# Shaping a nanobody interface on the methyltransferase UbiE

A surface that mixes aromatic rings, charges of both signs and exposed backbone poses an awkward chemical problem: a binder must cover the nonpolar patches while compensating polar groups for the water they lose. The site considered here lies on UbiE, a ubiquinone/menaquinone biosynthesis C-methyltransferase from Eubacteriales. All structures and binding outcomes are computed predictions, not measurements.

Target sequence: MKVDVKKVKKHWNSVSDSDWYMSLRTDERILKIQENPALAFHPAVFELIKKYMGEVSGKYILLPSSRDNHAAFAFAIMGAKVTSADISERQLENAKTISDRIGLDIEFVCDNTMELEHIKDNVFDLVYTSNGTLSWIDDVTGMYKNIHRVLKNSGYSFMYDVHPFNRPFSGEAWSEPKIIKSYHDVMPDIHWRVQDIINANIMAGLSINELAELPAVDASFWFRHDELIRKSQDELVSINDWTKNPMSALPAWMVLVSKKVSVE

Starting nanobody sequence: QWQLVESGGGLVQAGGSLRLSCTASGFPVDDRHQGWYRQTAGNEREWVALIRADGIEYYADSVKGRFTISRDNAKNTVYLQMNSLKPEDTAVYYCTATYFGNGRPNQDYWGQGTPVTVSS

Backbone model:
Amino acid sequence: MKVDVKKVKKHWNSVSDSDWYMSLRTDERILKIQENPALAFHPAVFELIKKYMGEVSGKYILLPSSRDNHAAFAFAIMGAKVTSADISERQLENAKTISDRIGLDIEFVCDNTMELEHIKDNVFDLVYTSNGTLSWIDDVTGMYKNIHRVLKNSGYSFMYDVHPFNRPFSGEAWSEPKIIKSYHDVMPDIHWRVQDIINANIMAGLSINELAELPAVDASFWFRHDELIRKSQDELVSINDWTKNPMSALPAWMVLVSKKVSVE
Amino acid sequence: QWQLVESGGGLVQAGGSLRLSCTASGFPVDDRHQGWYRQTAGNEREWVALIRADGIEYYADSVKGRFTISRDNAKNTVYLQMNSLKPEDTAVYYCTATYFGNGRPNQDYWGQGTPVTVSS
């Protein structure tokens, strides 16, 4: 399968100014991240970053598709040398405007997330692949080969995305779980299985350090913003009680930590 | 409420053509993947074609070169142009849509199906 770069770029340029993306760029949201950069991450992911990276100050970090750019901003606030890549010039322009306004020094690179051809070899201590990336990747094996290429020896790859066990279920599954699509009946650009992701890392030459299967942080995992404002507090507090939300008996998020093995 | 409505099915002779339509209501087409599955009696549904939100197209080997998927965002409609039809293409054809969600799990929605019969 071959990605048509012009079509992909046109699509992401067209949605960058959407109401949804603009809602992620409000002064209030950016200020919260400035005050506490840990808020850009699932709490367990932030602890894993601390576990494997220690302090990120001075570390070279690549985000190959930083969609809302919150993690990129957070890493830069914590003192990392951040490169944010995206195929969309408009996404990069919007992120650079915010970065300049709040005084961050982030390098923005227009690049294909799967190929990273404008990113140099052996540069990064960490490559962080954020939420919402993998459903757009039709060559996950190729992507991880390029992640391996750009990592320093002993550098880490972190992946954090929706857990594949959620893919077979409808959007109404939180109230009535129903399998509507086989987990095994995969279309590469929509549905990657746990084995596909793990094997892509292994085939790229990355050593698997840890897999974490995490709960949802809050109800925003199951509900759009406009739905959330209509939920009662009892509904919001019980969303991770599997006896009330049966989907919470399954992991919401998957984290995979892998390492480029040092040449001896 | 989100709905998908298929149309364009019918009876056609082998070698003929049909164009299926799938009109979406209640959601924009440009933020989801859309596709076609088909099902013959006694068998599981099989994937036929997919068009991604970014316009990339995929086809099952059995239809490649004969079927074309396309999308008209202005009409909120996805089409399946089926050419050089064979009796083996006889099935109920289902339109699907996968919603990405803004931090939600992907979701698949299905139409009711439109029957296609290809006579020899």

Numbering is sequential along each chain and follows no antibody scheme. Each candidate is made from, and compared with, the working design, meaning the best so far. Mutated positions always belong to the binder, whose binding loops are CDR1, CDR2 and CDR3.

## CDR2 and the middle of CDR3

The first candidate combines Ala53Tyr and Gly103Ile. Ala53, in CDR2, rests against target Trp136 and hydrogen-bonds through its backbone to target His11. Gly103, in CDR3, only grazes target Asn131, Phe221 and Trp253. The predicted effect on binding is an impairment. No reliable placement emerges, so the new contacts are unknown, though either bulky side chain may need more room than the site offers. The starting design stays.

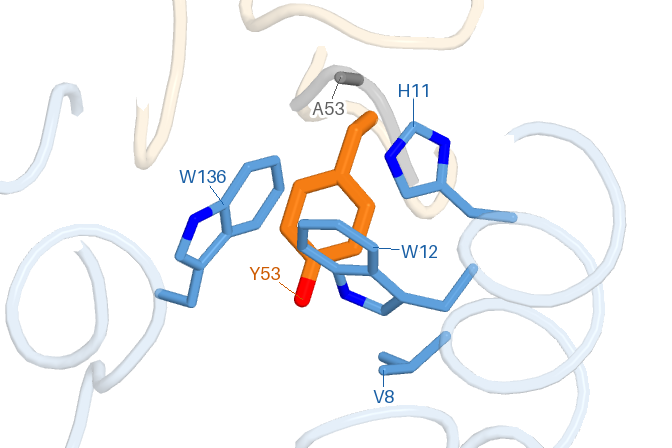
Ala53Tyr near target His11 and Trp136, with the old side chain gray, the new one orange and target residues blue. The close-ups each come from a single predicted structure, whose polar contacts are dashed; a bond that most other predictions lack is treated as absent in the text.

Pro105Arg replaces a CDR3 proline lying against target Asn166 and Phe221. After this mutation, the binder shows a predicted gain in affinity. Arginine keeps those contacts, reaches target Trp222 and hydrogen-bonds to the backbone of target Phe169 and Ser170. Its own backbone also bonds to that of target Phe221. Proline has no hydrogen-bond donor, so the gain plausibly comes from supplying donors to exposed target backbone. Arg105 enters the working design.

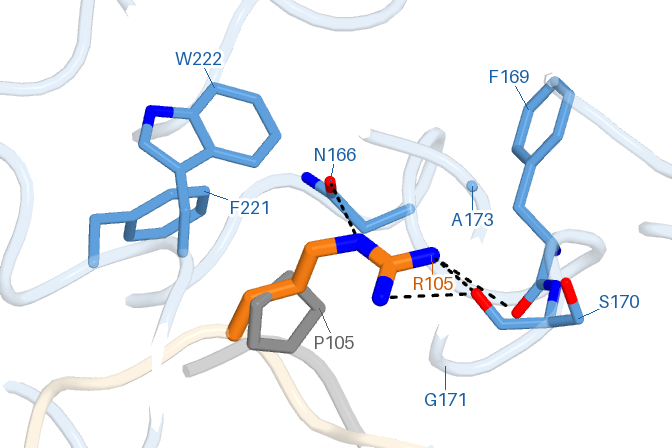
Pro105Arg among target Asn166, Phe169, Ser170, Phe221 and Trp222.

Asp54Tyr and Tyr99Glu come together. Asp54, in CDR2, touches target Val8, His11 and Trp136, while Tyr99, in CDR3, leans on target Arg224. Predicted binding moves downward. Tyr54 adds contact with target Lys7 and Glu99 forms a salt bridge with target Arg224, but binder Arg52 trades its hydrogen bond to the backbone of target Trp136 for a salt bridge with target Asp138. The larger ring may disturb CDR2, although the mutations are not separated here. The pair is set aside.

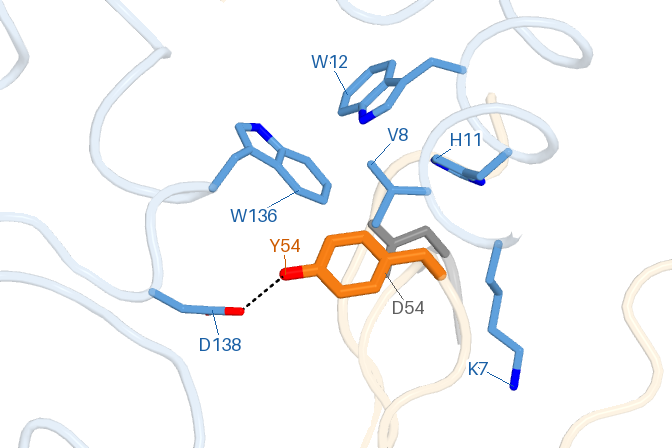
Asp54Tyr beside target Lys7, Val8, His11 and Trp136.

Phe100His alters a CDR3 ring that sits against target Ser135. Under this mutation, modelled binding is essentially unaffected. Histidine keeps that contact and adds target Ile190, while binder Asn106 loses a hydrogen bond to target Ser135. The position appears to tolerate a smaller, more polar ring, with gains and losses perhaps cancelling. The working design keeps Phe100.

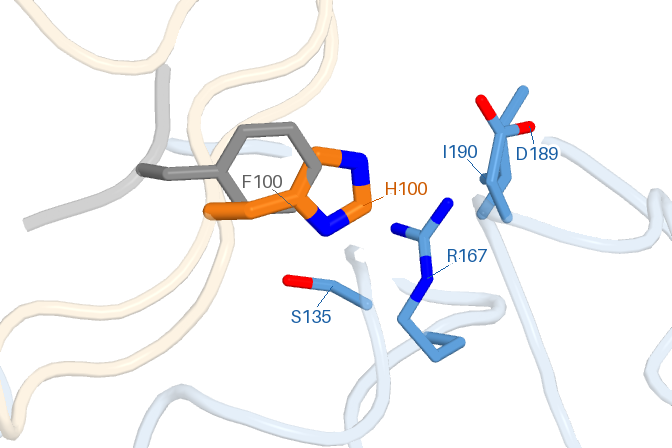
Phe100His near target Ser135 and Ile190.

Ala53Ser adds a hydroxyl to the alanine beside target Trp136. Against the working design, it is predicted to tie on binding. Serine hydrogen-bonds to target His11 but no longer rests on the tryptophan, which suggests an even exchange of nonpolar for polar contact. Ala53 is retained.

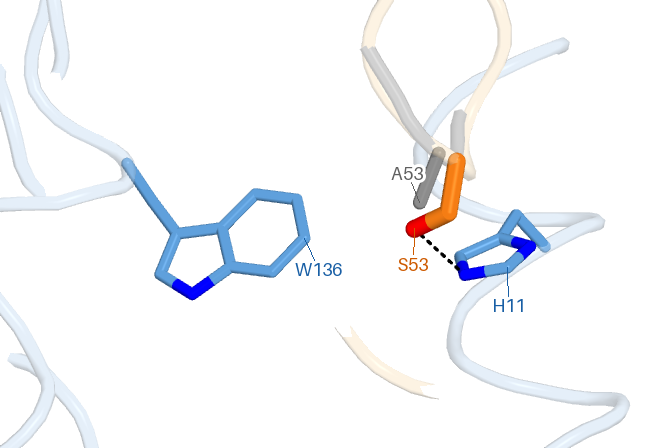
Ala53Ser with target His11 and Trp136.

Thr98Leu and Asn102Tyr both fall in CDR3, where Thr98 brushes target Ile190 and Asn102 lies on target Trp20. The pair is expected to weaken binding. The binder shifts, with Leu98 meeting target Asp189 and Tyr102 moving to target Arg67 and Asn131. Binder Arg52 loses its salt bridge to target Asp189. Leucine is a poor partner for a carboxylate, and tyrosine may not fit where asparagine sat, so either could be responsible. Neither is kept.

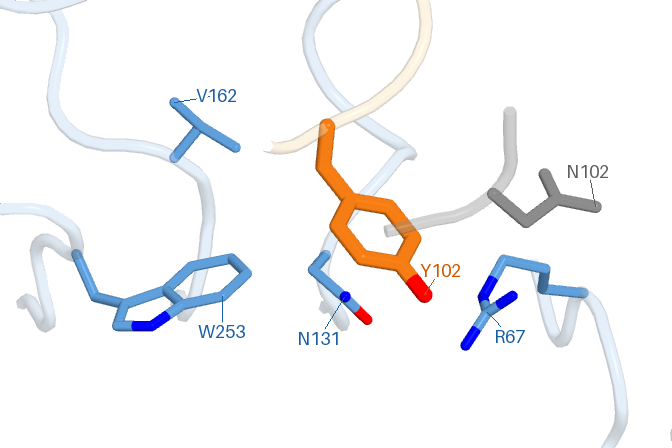
Asn102Tyr near target Arg67 and Asn131, with the old binder laid onto the new pose.

## Charged patches facing CDR2 and CDR3

Arg52Asn and Tyr58Met change two CDR2 residues. Arg52 forms a salt bridge with target Asp189 and bonds to the backbone of target Trp136. Tyr58 hydrogen-bonds to target Asp138 and covers target Pro188 and Asp189. The prediction is a severe impairment of binding, and no dependable pose results. A likely explanation is that asparagine lacks arginine's reach and charge, while methionine lacks tyrosine's ring and hydroxyl. Both original residues stay.

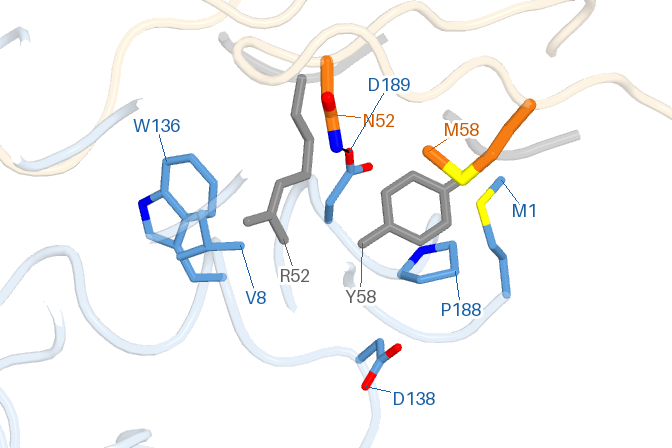
Arg52Asn and Tyr58Met near target Trp136, Asp138, Pro188 and Asp189.

Tyr99Glu is next paired with Gln107Arg. Tyr99 contacts target Arg224, and Gln107, also in CDR3, touches target Gly171 and bonds to the backbone of target Trp222. After these mutations, computed affinity rises above that of the working design. Glu99 again forms a salt bridge with target Arg224. Arg107 preserves the glutamine's contacts, lies against target Trp174 and forms a salt bridge with target Glu227. It also approaches the like charge of target Arg224, a repulsion that Glu99 may soften. Complementary charges probably explain the gain, though neither mutation is tested alone. Both are carried forward.

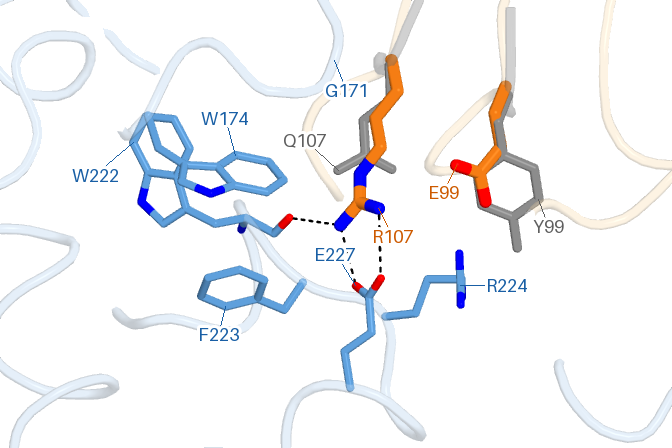
Gln107Arg and Tyr99Glu with target Trp174, Trp222, Arg224 and Glu227.

Another candidate carries Arg52Phe, Tyr58Arg and Asp108Tyr. Arg52 pairs with target Asp189, Tyr58 hydrogen-bonds to target Asp138 and Asp189, and Asp108 in CDR3 forms a salt bridge with target Lys181. Predicted binding moves sharply downward. The binder cannot be placed with confidence, so no new contacts can be described. Putting neutral rings in place of charged residues plausibly leaves target charges without partners. The working design is unchanged.

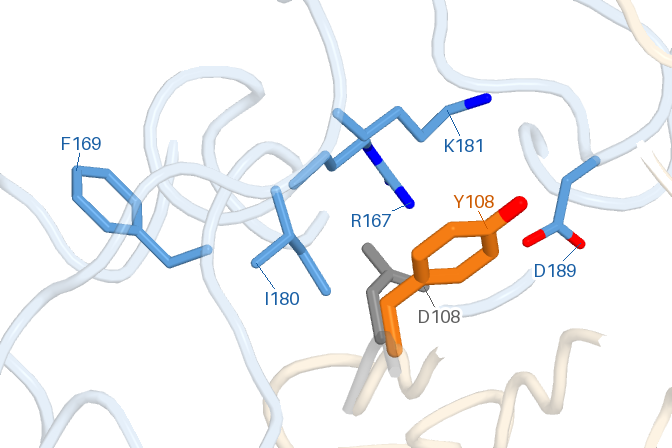
Asp108Tyr near target Arg167, Ile180 and Lys181.

Phe100His, Asn106Pro and Asp108Glu are combined in CDR3. Phe100 touches target Ser135 and Trp136, and Asn106 hydrogen-bonds to that serine. Asp108 pairs with target Lys181 and shares a backbone hydrogen bond with target Gly171. Under these mutations, modelled binding is better. His100 now supplies the bond to target Ser135, Pro106 nestles against target Val162 and Arg167, and Glu108 keeps the aspartate's interactions while lying along target Ile180 and Lys181. Since Phe100His alone ties in an earlier design, the gain probably involves the proline, the longer acid or cooperation among the three. All join the working design.

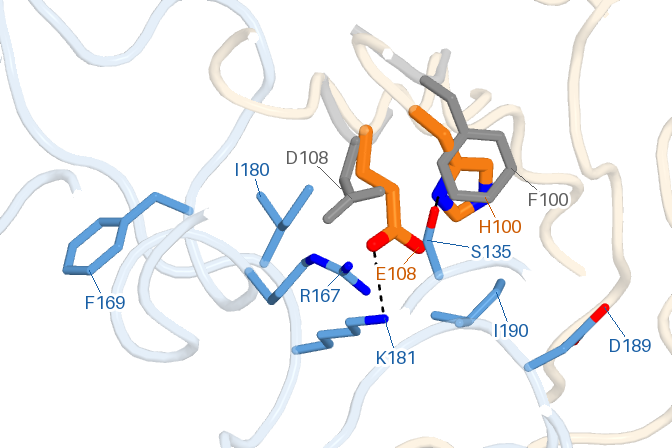
Asp108Glu and Phe100His with target Ser135, Ile180, Lys181 and Ile190.

## CDR1 and the CDR3 arginines

Asp30Ser accompanies Arg107Leu. Asp30, in CDR1, has only marginal contact with target His11, whereas Arg107 engages target Gly171, Trp174, Trp222 and Glu227. Against the working design, the candidate is predicted to lose on binding. Ser30 remains peripheral. Leu107 touches target Gly171 and Arg224 but gives up the salt bridge, the hydrogen bond to target backbone and the contact with target Trp174. Those losses seem the likelier cause, despite the relief of like-charge repulsion. The candidate is dropped.

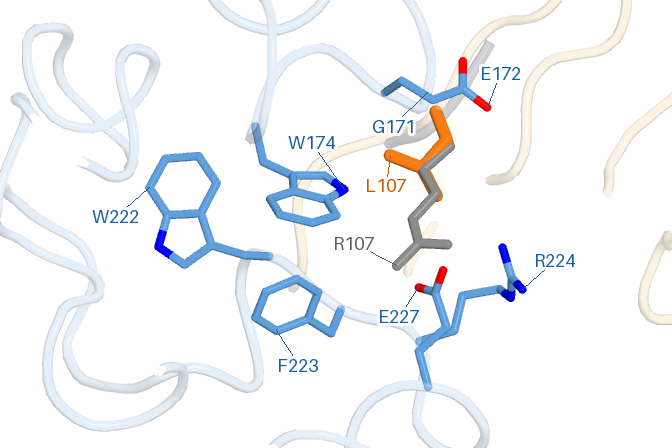
Arg107Leu among target Gly171, Trp174, Arg224 and Glu227.

Arg107Leu is also tried with His33Asn, which changes a CDR1 residue touching target Trp136 and Ile190. This combination is expected to weaken binding. Leu107 behaves as before, Asn33 keeps only the tryptophan contact, and binder Arg52 loses its salt bridge to target Asp189. The leucine, common to both candidates, is the natural suspect, although His33Asn could contribute. Neither mutation is adopted here.

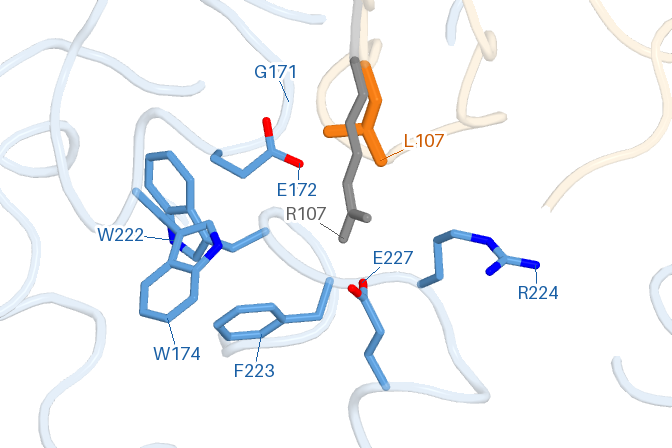
Arg107Leu beside target Trp174, Trp222 and Glu227.

Asp54Thr, Arg105Ser and Arg107Phe form the next candidate. Asp54 touches target Val8, His11 and Trp136. Arg105 hydrogen-bonds to target Asn166 and the backbone of target Ser170, Gly171 and Phe221, while Arg107 pairs with target Glu227. The computed result is a large impairment of binding. Thr54 keeps the same neighbours, but Ser105 retains only contact with target Phe221. Phe107 lies against target Phe169, Ser170, Gly171 and Trp222 without polar bonds. Nonpolar contact apparently cannot replace the arginines' network, and the working design stands.

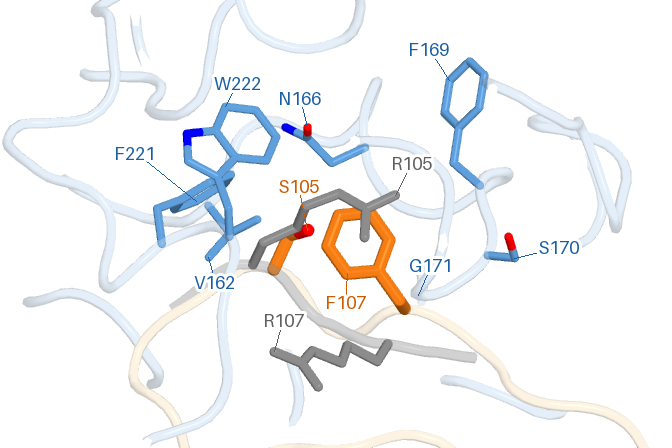
Arg107Phe and Arg105Ser near target Asn166, Ser170, Gly171, Phe221 and Trp222.

## The target's N-terminal helices and Trp136

Asp54Thr is paired with Ile56Lys in CDR2. Asp54 has the contacts just described, and Ile56 rests on target Asp4, Lys7 and Val8. After these mutations, the binder shows a predicted loss in affinity. Lys56 leaves those residues for a salt bridge with target Asp138. Thr54 loses contact with target Trp136, and binder Arg52 loses its bond to that residue's backbone. The new charge pair seemingly fails to repay the disturbed fit, and both mutations are discarded.

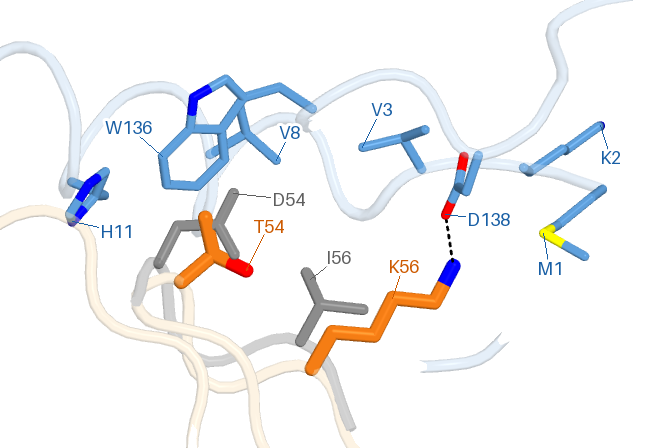
Asp54Thr and Ile56Lys with target Val8, His11, Trp136 and Asp138.

Asp54Ser and Asn102Phe replace the same aspartate and the asparagine lying on target Trp20. Predicted binding shifts downward. Phe102 touches target Trp12 as well as Trp20, but Ser54 does not reach target Trp136. Binder Ala53 also loses that residue, along with its backbone bond to target His11. A looser CDR2 may outweigh the added aromatic contact, or the ring itself may displace the binder. The pair is not kept.

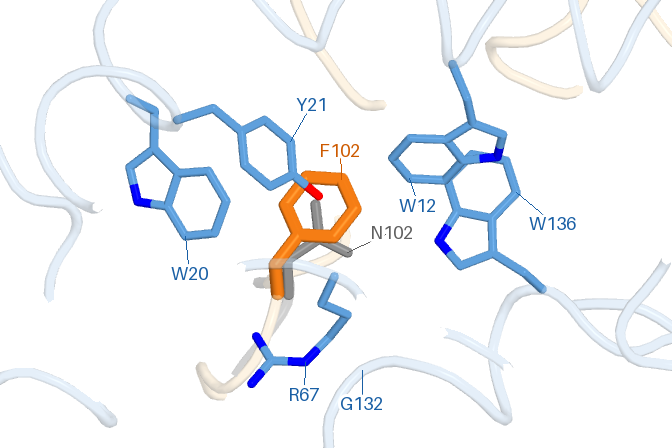
Asn102Phe near target Trp12, Trp20 and Tyr21.

His33Asn is combined with Asn102Pro. His33 contacts target Trp136 and Ile190, and Asn102 contacts target Trp20. Under these mutations, predicted binding is better. Asn33 stays against target Trp136 and hydrogen-bonds to target Asp189, which loses its salt bridge with binder Arg52. Pro102 remains on target Trp20, and binder Asp54 and His100 gain contacts with target Trp12 and Trp136, respectively. Proline may steady the loop while asparagine serves the carboxylate, but their shares are unresolved. Both are retained.

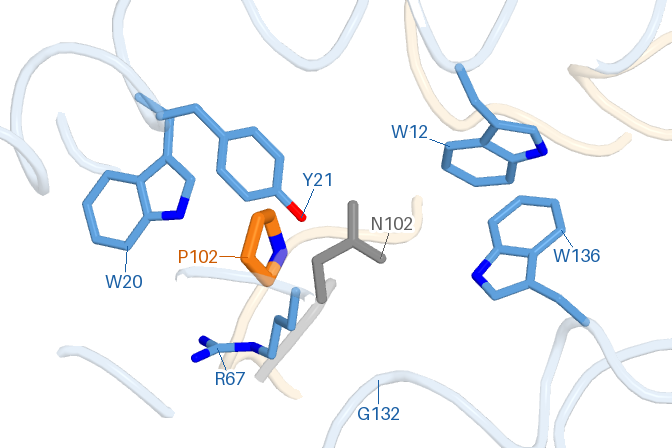
Asn102Pro near target Trp12, Trp20 and Tyr21.

## The interface as a whole

This last candidate is the best overall, with predicted binding far better than that of the start and a confidently modelled interface. It carries His33Asn, Tyr99Glu, Phe100His, Asn102Pro, Pro105Arg, Asn106Pro, Gln107Arg and Asp108Glu.

Final sequence: QWQLVESGGGLVQAGGSLRLSCTASGFPVDDRNQGWYRQTAGNEREWVALIRADGIEYYADSVKGRFTISRDNAKNTVYLQMNSLKPEDTAVYYCTATEHGPGRRPREYWGQGTPVTVSS

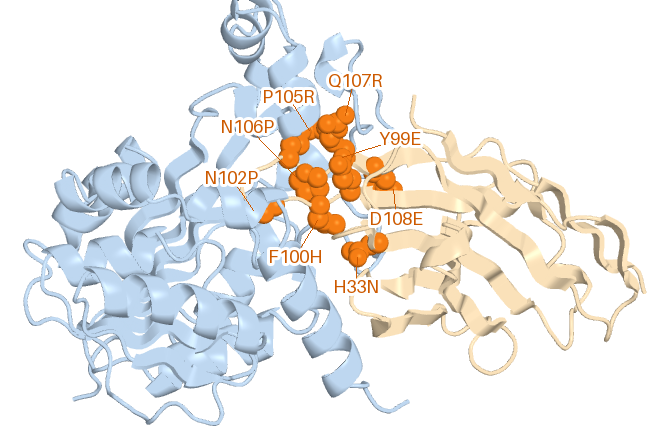
The final complex, with the target pale blue, the binder pale orange and side chains that differ from the start as orange spheres.

The predictions favor a CDR3 that matches the target's polar groups. Arginine at binder position 105, donating hydrogen bonds around target Ser170, is the only gain isolated to one mutation. Combined changes support arginine at binder position 107 facing target Glu227, and glutamates at 99 and 108 facing target Arg224 and Lys181. They also support compact prolines at binder positions 102 and 106, and hydrogen-bonding residues at 33 and 100 near target Asp189.

In CDR2, the predictions favor keeping Arg52 and Tyr58 for their bonds to target Trp136 and Asp138, a small residue at 53, and Asp54 and nonpolar Ile56 against the target's N-terminal region. The changes to avoid, each seen only in combinations, are large rings at binder positions 53 or 102, replacement of Asp54, and loss of the polar side chains at 52, 58, 105 or 107.